Biochemist: The target is a DUF4440 domain-containing protein from Cohaesibacter: MKANNSELESELLASWTQFREALVRGDTDALRTLLDDDFKLGHMTGYLQPRQEWLKEIEAGEAVYHSIQDAEVTVHLKTESRATVIARTRTEATVGGTKGQWQMSFVTEYMRRPGDWVAMQTHGSAW

The starting minibinder is: MTIIDVDGILVNGEKVRLRLVQDEDEGISFFLLEKDGEYKRISASEIKYAFISPEQVEKLRIN

Computed backbone of the complex, before any changes:
């Protein structure tokens, strides 16, 4: 059955919510299902972090997301199987031993797979 | 030209001091790594984190 744009946008908002909440819980099992095998986290510095490296940092407590609060979330449907979600957030995290609160924009590229949307990459920047 | 000094963490895990230089006239930005009192150009891809305060973000925006 073909989903309309409103249904697709609702699915994508739910997918971002699951992703954000899994980060806050430190739930790397959930993250492995939400993120493509070849997912990369693009840091605002330009470093492209592989999924396995990022998940290991979360499991080791080297990257801890204490809270991620959406200020604005925008969904851009590219096709019925490809979309971009732009989430402007207020994020409290400890990374590399530095705890801070930042206004972080997460731009996530999604691809529709049987059963759900899978995140292909996320790029973070200040807003 | 805007210059801010920040703490950073390299991809290899090393904690460093970085200088972010924003050249508004040329439309470019780059990082310098502080080492032994000297600054050397460093590729952005070698830097995992650069910790920029909200006050410093505002300095970058208004220039």
């Amino acid at each position: 059955m073909k989903a309309n744009n409103s249904e697709l946008e609702s699915e994508l908002l739910a997918s971002w919510t699951q992703f954000r909440e899994a980060l806050v819980r430190g739930d790397t099992d959930a993250l492995r299902t939400l993120l493509d095998d070849d997912f990369k986290l693009g840091h605002m510095t330009g470093y492209l972090q592989p999924r396995q490296e990022w998940l290991k940092e979360i499991e080791a407590g080297e990257a801890v997301y204490h809270s991620i609060q959406d200020a604005e979330v925008t969904v851009h449907l590219k096709t019925e199987s490809r979309a971009t979600v732009i989430a402007r957030t207020r994020t409290e995290a400890t990374v590399g031993g530095t705890k801070g609160q930042w206004q972080m924009s997460f731009v996530t590229e999604y691809m529709r797979r049987p059963g759900d949307w899978v995140a292909m990459q996320t790029h973070g920047s200040a807003w | 030209m805007t210059i801010i000094d920040v703490d950073g963490i390299l991809v290899n895990g090393e904690k460093v001091r970085l200088r972010l230089v924003q050249d508004e006239d040329e439309g470019i930005s780059f990082f310098l790594l502080e080492k032994d009192g000297e600054y050397k150009r460093i590729s952005a891809s070698e830097i995992k984190y650069a910790f920029i305060s909200p006050e410093q973000v505002e300095k970058l925006r208004i220039n």

Structural biologist: All structures and outcomes here are computed rather than measured, so each statement about binding is a prediction from a modeled interface.

Biochemist: What does Lys15Arg/Ser45Asn/Ile62Leu do to the binder?

Structural biologist: It is predicted to strengthen binding and becomes the parent, the design that further edits build on. On a binder strand, Lys15 only grazes target Gly96, whereas Arg15 hydrogen-bonds to that residue's backbone and to target Thr98. Arginine's guanidinium group can reach several acceptors at once, making it the likeliest contributor, though the edits come together. Binder position 45 stays marginal, and 62 has no steady contact.

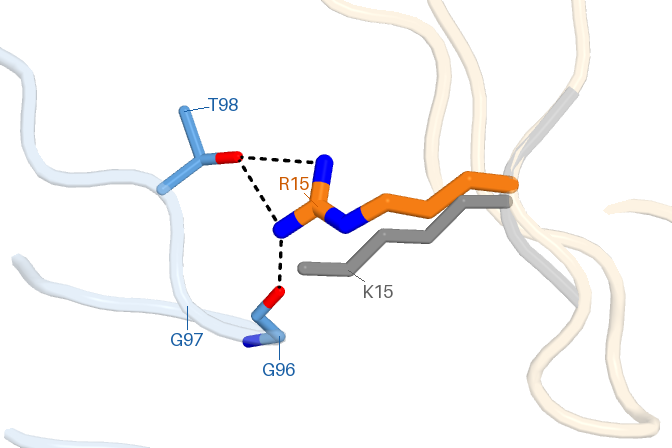
Lys15Arg near target Gly96, Gly97 and Thr98, with the old side chain gray, the new one orange and target residues blue. In every panel, a dashed line is a polar contact in that particular model; the discussion ignores those that don't recur across predictions.

Biochemist: And Val11Ile/Phe31Ala/Phe51Leu?

Structural biologist: That underperforms badly in silico, so the parent stays. In a binder loop, Phe51 rests against target Val95, Thr98 and Trp102, but Leu51 keeps only Thr98. Leucine probably cannot span the surface that the flat ring covers. Ile11 still lies against target Tyr47, and Ala31 gives up a faint touch on target Thr45.

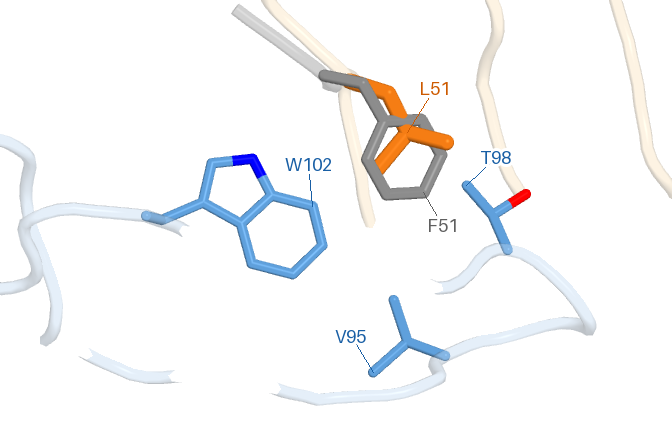
Phe51Leu with target Val95, Thr98 and Trp102.

Biochemist: How does Ala50Glu/Phe51Met/Arg61Trp fare?

Structural biologist: It is far less likely to bind, by the model, and is dropped. No reliable complex emerges, so I can only reason from the parent. Glu50 puts a charge beside target Met44 and Thr45, and Met51 trades the ring for a flexible chain. Trp61 replaces a helix arginine that lies against target Trp127 and hydrogen-bonds to its backbone. Any of these could matter.

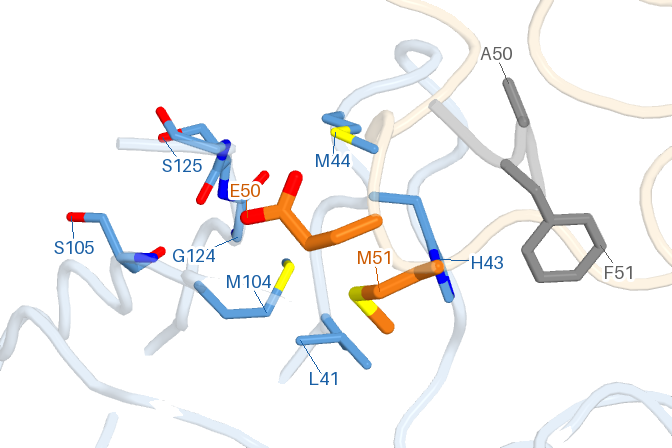
Phe51Met and Ala50Glu overlaid on the parent's pose, near target His43, Met44 and Met104.

Biochemist: What about Arg15Met/Lys48Leu/Ile52Val?

Structural biologist: The calculation strongly disfavors it, and the parent stands. The variant has no dependable pose. In the parent, Lys48 sits on a binder strand, forming salt bridges with target Glu53 and Glu57, leaning on target Tyr47 and making a backbone hydrogen bond to target His43. Leucine cannot pair with those acids, nor can methionine reproduce Arg15's hydrogen bonds. Valine also shortens a side chain that meets target Met44.

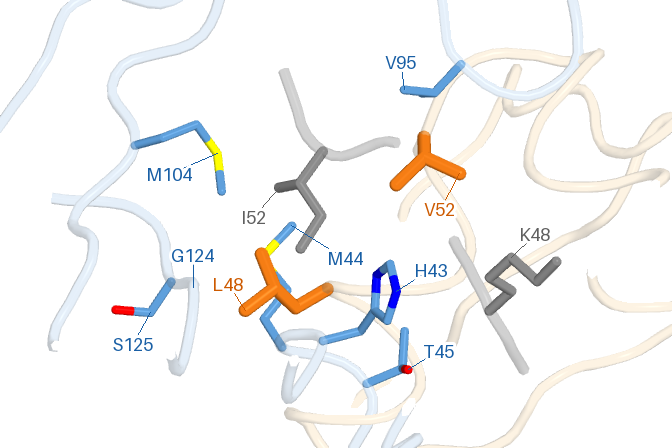
Lys48Leu and Ile52Val overlaid on the parent's pose, near target His43, Met44 and Thr45.

Biochemist: Where does Val6Ala/Ser29Ile/Ala50Pro lead?

Structural biologist: This step is predicted to be beneficial, and all its edits carry forward. Binder Ala50 merely brushes the target loop at Met44 and Thr45, while Pro50 nestles against both, although binder Ile52 loses its contact with Met44. Proline adds nonpolar surface and restricts the backbone, which may suit this spot. Binder positions 6 and 29 have no steady contact, but could act through the fold.

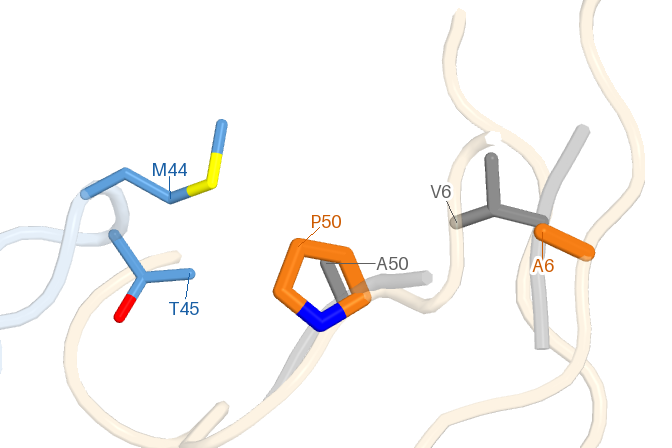
Ala50Pro and Val6Ala, with target Met44 and Thr45.

Biochemist: What happens with Ala44Thr/Pro50Val?

Structural biologist: The pair is predicted to weaken binding and is not kept. Val50 holds on to target Thr45 but loses Met44, suggesting that proline's shape matters beyond its being nonpolar. Binder Thr44, in a loop, only skims target Thr45, Gly46 and Tyr47.

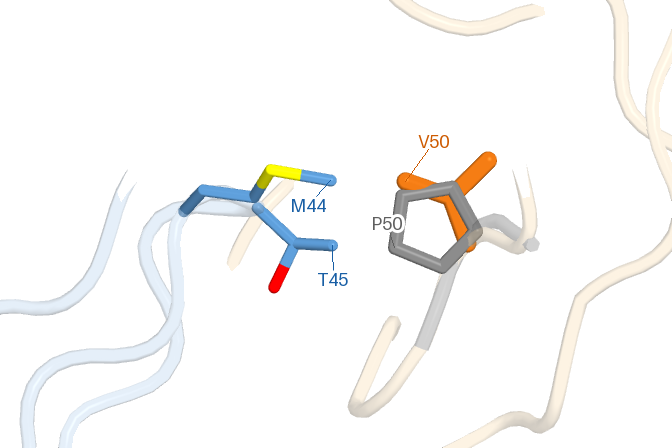
Pro50Val beside target Met44 and Thr45.

Biochemist: How about Ile9Ala/Arg15Lys/Tyr49Phe?

Structural biologist: It falls far below the parent in silico and is discarded. The model cannot place it with confidence. In the parent, binder Ile9 and Arg15 both meet target Gly96, so shortening them may loosen the hold on that loop. Binder Tyr49 lies against target His43 and Val95, and phenylalanine keeps the ring but removes the hydroxyl. Their shares cannot be separated.

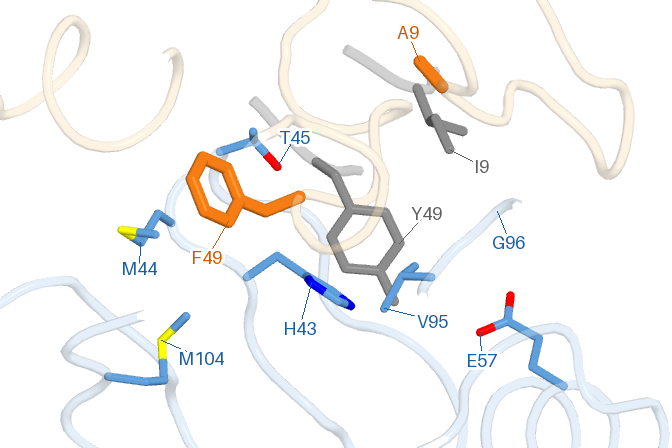
Tyr49Phe and Ile9Ala near target His43, Glu57, Val95 and Gly96.

Biochemist: And Lys48Ala/Pro50Lys/Phe51Pro?

Structural biologist: Here the prediction is strongly deleterious, leaving the parent in place. There is no trustworthy pose to inspect. Alanine cannot form Lys48's salt bridges, lysine brings a charge to where Pro50 meets target Met44, and proline removes the aromatic ring at binder position 51. Much of the interface's center changes at once.

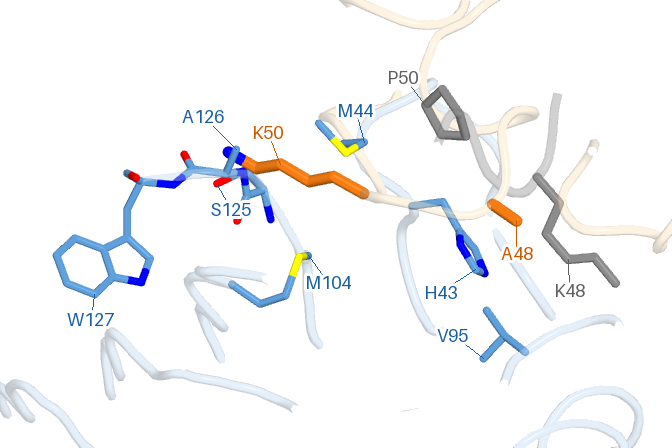
Lys48Ala and Pro50Lys overlaid on the parent's pose, near target His43, Met44 and Val95.

Biochemist: What comes of Val11Lys/Asn45Thr/Phe51Lys?

Structural biologist: It is predicted to weaken binding sharply, so we keep the parent. Lys51 leaves target Val95, Thr98 and Trp102 to lie against Gly96 and hydrogen-bond to its backbone, while binder Arg15 loses its own bond there. Binder Val57 also loses target Ala126. Lys11 still meets target Tyr47, binder Thr45 settles on target Gly46, and binder Tyr49 gains a hydrogen bond to target Glu57. Apparently these contacts do not make up for the lost nonpolar packing.

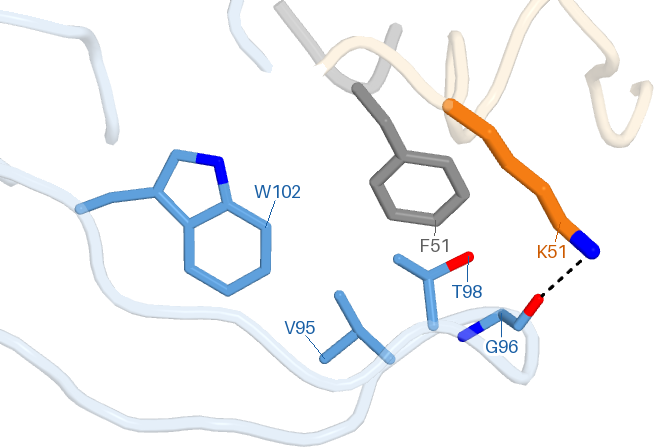
Phe51Lys with target Val95, Gly96, Thr98 and Trp102.

Biochemist: What does the model make of Lys48Ser/Tyr49Pro/Phe51Tyr?

Structural biologist: It finds this variant much less likely to bind, and the parent remains. No convincing complex forms. Serine lacks the charge to pair with target Glu53 and Glu57, and proline removes Tyr49's ring and may distort the binder strand. With such disruptive companions, we learn little about tyrosine at 51.

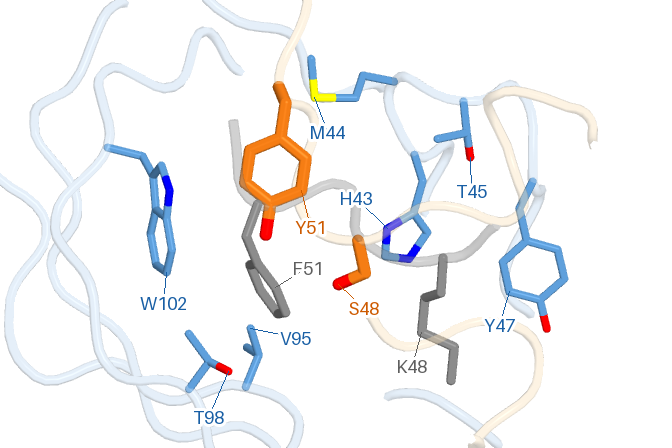
Phe51Tyr and Lys48Ser overlaid on the parent's pose, near target His43, Tyr47, Val95 and Trp102.

Biochemist: And Arg15Lys/Val21Ile/Phe51Lys?

Structural biologist: This is heavily disfavored by the calculation and set aside. Its placement is uncertain, but the parent's Arg15 and Phe51 both engage the target stretch from Val95 to Thr98, so replacing both may undermine that side of the interface. Binder Val21 has no steady target contact to lose.

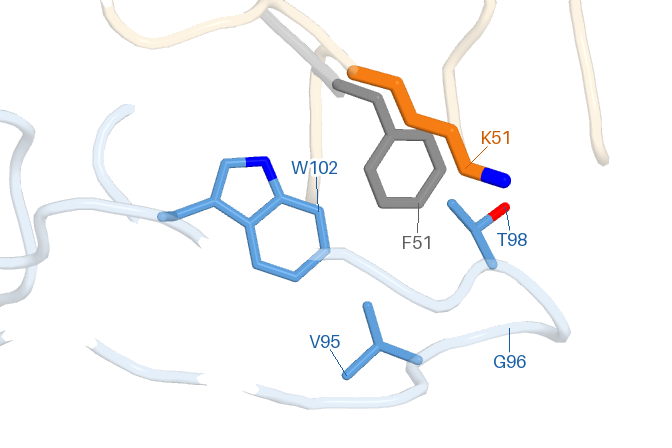
Phe51Lys overlaid on the parent's pose, near target Val95, Gly96, Thr98 and Trp102.

Biochemist: What about Arg15Lys/Asn45Ser, which restores two starting residues?

Structural biologist: It underperforms the parent in silico and is not adopted. Lys15 keeps the hydrogen bond to the backbone of target Gly96 but loses the one to Thr98. Binder position 45 is marginal either way, and binder Ala44 gains contact with target Thr45. That supports arginine's extra reach as useful, without isolating it.

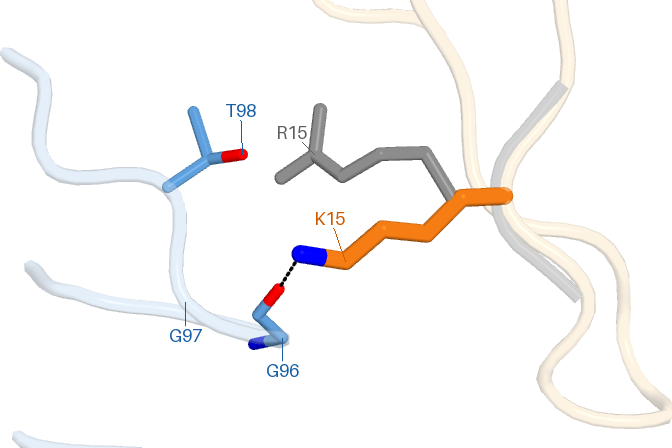
Arg15Lys near target Gly96, Gly97 and Thr98.

Biochemist: How does Val11Tyr/Phe51Ile turn out?

Structural biologist: A large predicted loss of binding rules out keeping it. The binder shifts, with Ile51 meeting target Gly96 instead of Val95, Thr98 and Trp102, though Tyr11 still touches target Tyr47. Binder Ile9 loses Gly96, and the backbone bond of Lys48 moves from target His43 to Thr45. New contacts form, from binder Tyr49 to target Glu57 and binder Pro54 to target Gly100, but seem not to compensate. The phenyl ring may help hold the binder in register.

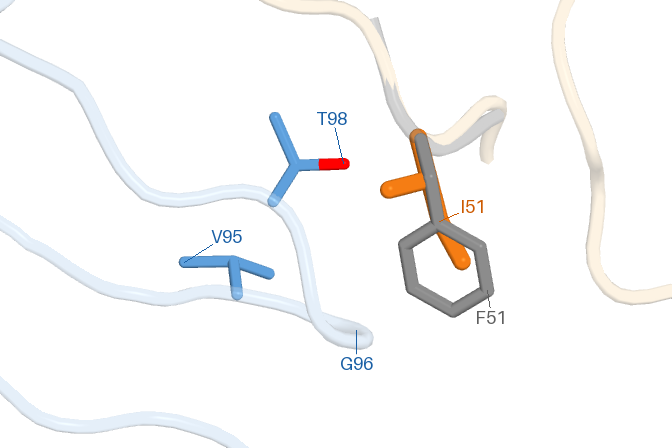
Phe51Ile near target Val95, Gly96 and Thr98, with the parent overlaid on the variant's pose.

Biochemist: And Ala44Ser/Phe51Thr?

Structural biologist: The model makes it far less likely to bind, so the parent is retained. It yields no reliable pose. Binder Ala44 hardly reaches target Thr45, so I suspect the other edit, since threonine is small and polar for the patch that Phe51 covers.

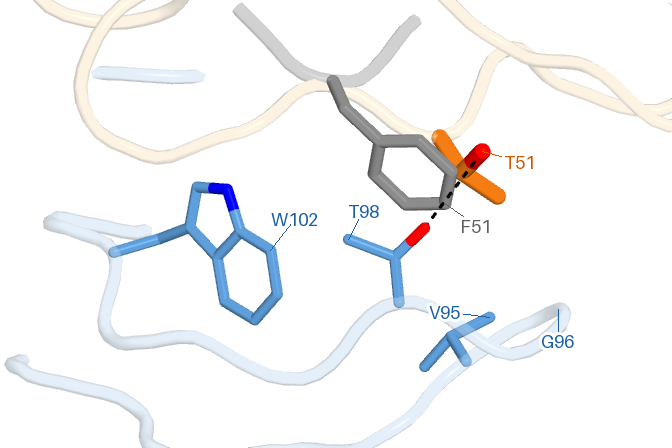
Phe51Thr with target Val95, Gly96, Thr98 and Trp102.

Biochemist: What does Ser43Lys/Pro54Asn do?

Structural biologist: It outperforms the parent in silico and takes its place. In the binder's helix, Pro54 has no steady contact, whereas Asn54 lies against target Trp102 and Gln103 and hydrogen-bonds to the Gln103 backbone. An amide is well suited to exposed backbone on a strand. Binder Asn45 also gains a backbone-to-backbone hydrogen bond with target Thr45. Lys43 has no steady target contact, though an indirect contribution is possible.

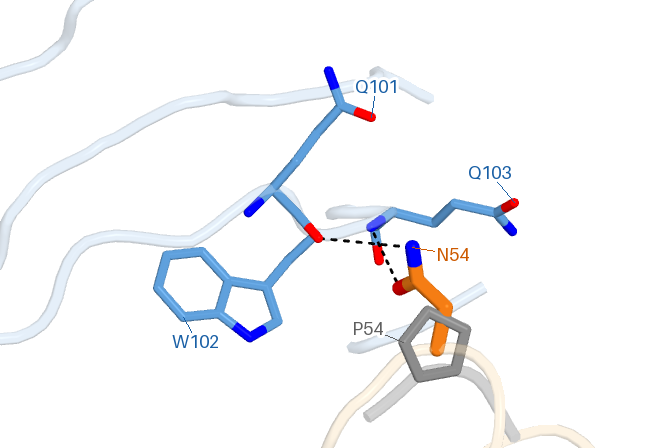
Pro54Asn beside target Gln101, Trp102 and Gln103.

Biochemist: And Asp7Pro/Ile52Leu/Arg61Lys?

Structural biologist: That step is predicted to be deleterious and is not kept. Binder Ile52 makes a backbone hydrogen bond to target Trp102, but Leu52 only brushes it, and Asn54 loses its bond to target Gln103. Isoleucine's branching near the backbone may help position this loop. Lys61 preserves arginine's contacts with target Trp127, and Pro7, though without steady contact, could strain its binder strand.

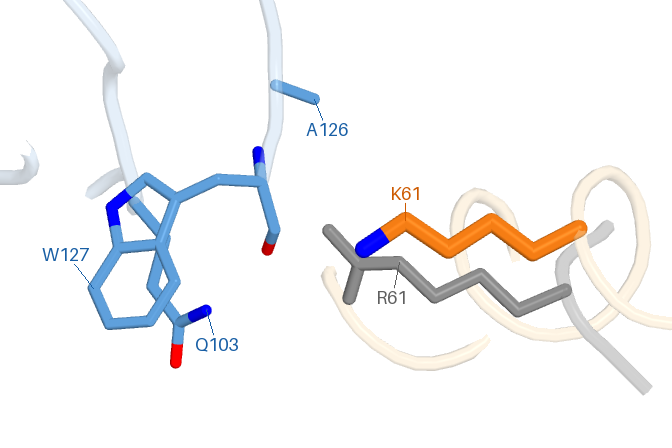
Arg61Lys near target Gln103, Ala126 and Trp127.

Biochemist: Which design is best overall?

Structural biologist: The one carrying Val6Ala/Lys15Arg/Ser29Ile/Ser43Lys/Ser45Asn/Ala50Pro/Pro54Asn/Ile62Leu. It is far more likely to bind than the start, by the model, and its interface is predicted with confidence. Its sequence is: MTIIDADGILVNGERVRLRLVQDEDEGIIFFLLEKDGEYKRIKANEIKYPFISNEQVEKLRLN

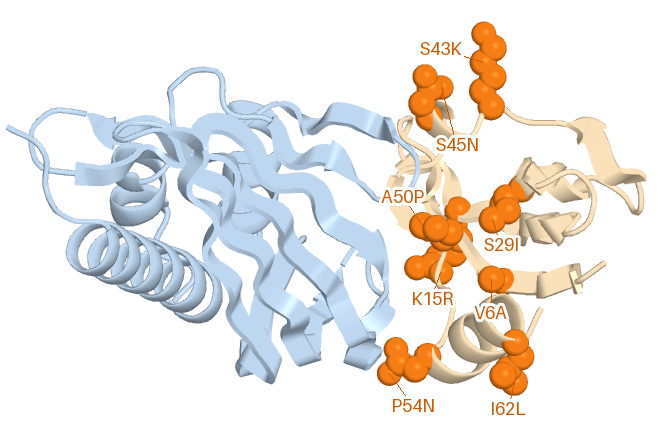
The final complex, with the target pale blue, the binder pale orange and side chains that differ from the start as orange spheres.

Biochemist: So what does this target want from a binder?

Structural biologist: The predictions favor a core at binder positions 47 to 52. Ile47 lies against target Thr45, positively charged Lys48 pairs with target Glu53 and Glu57, and aromatic Tyr49 covers target His43 and Val95. Compact Pro50 fits target Met44 and Thr45, Phe51 spans target Val95, Thr98 and Trp102, and the backbone of Ile52 bonds to Trp102.

Around that core, they favor hydrogen-bond donors that reach the target's backbone: Arg15 for Gly96 along with Thr98, Asn54 for Gln103, and Arg61 for Trp127, where lysine makes the same contacts. Binder Val11 and Val57 add nonpolar contact with target Tyr47 and Ala126.

They argue against replacing Phe51 with an aliphatic or polar side chain, removing the charge at 48, or giving up Arg15 or Pro50. These edits always come with others, so the advice rests on recurring patterns rather than isolated effects.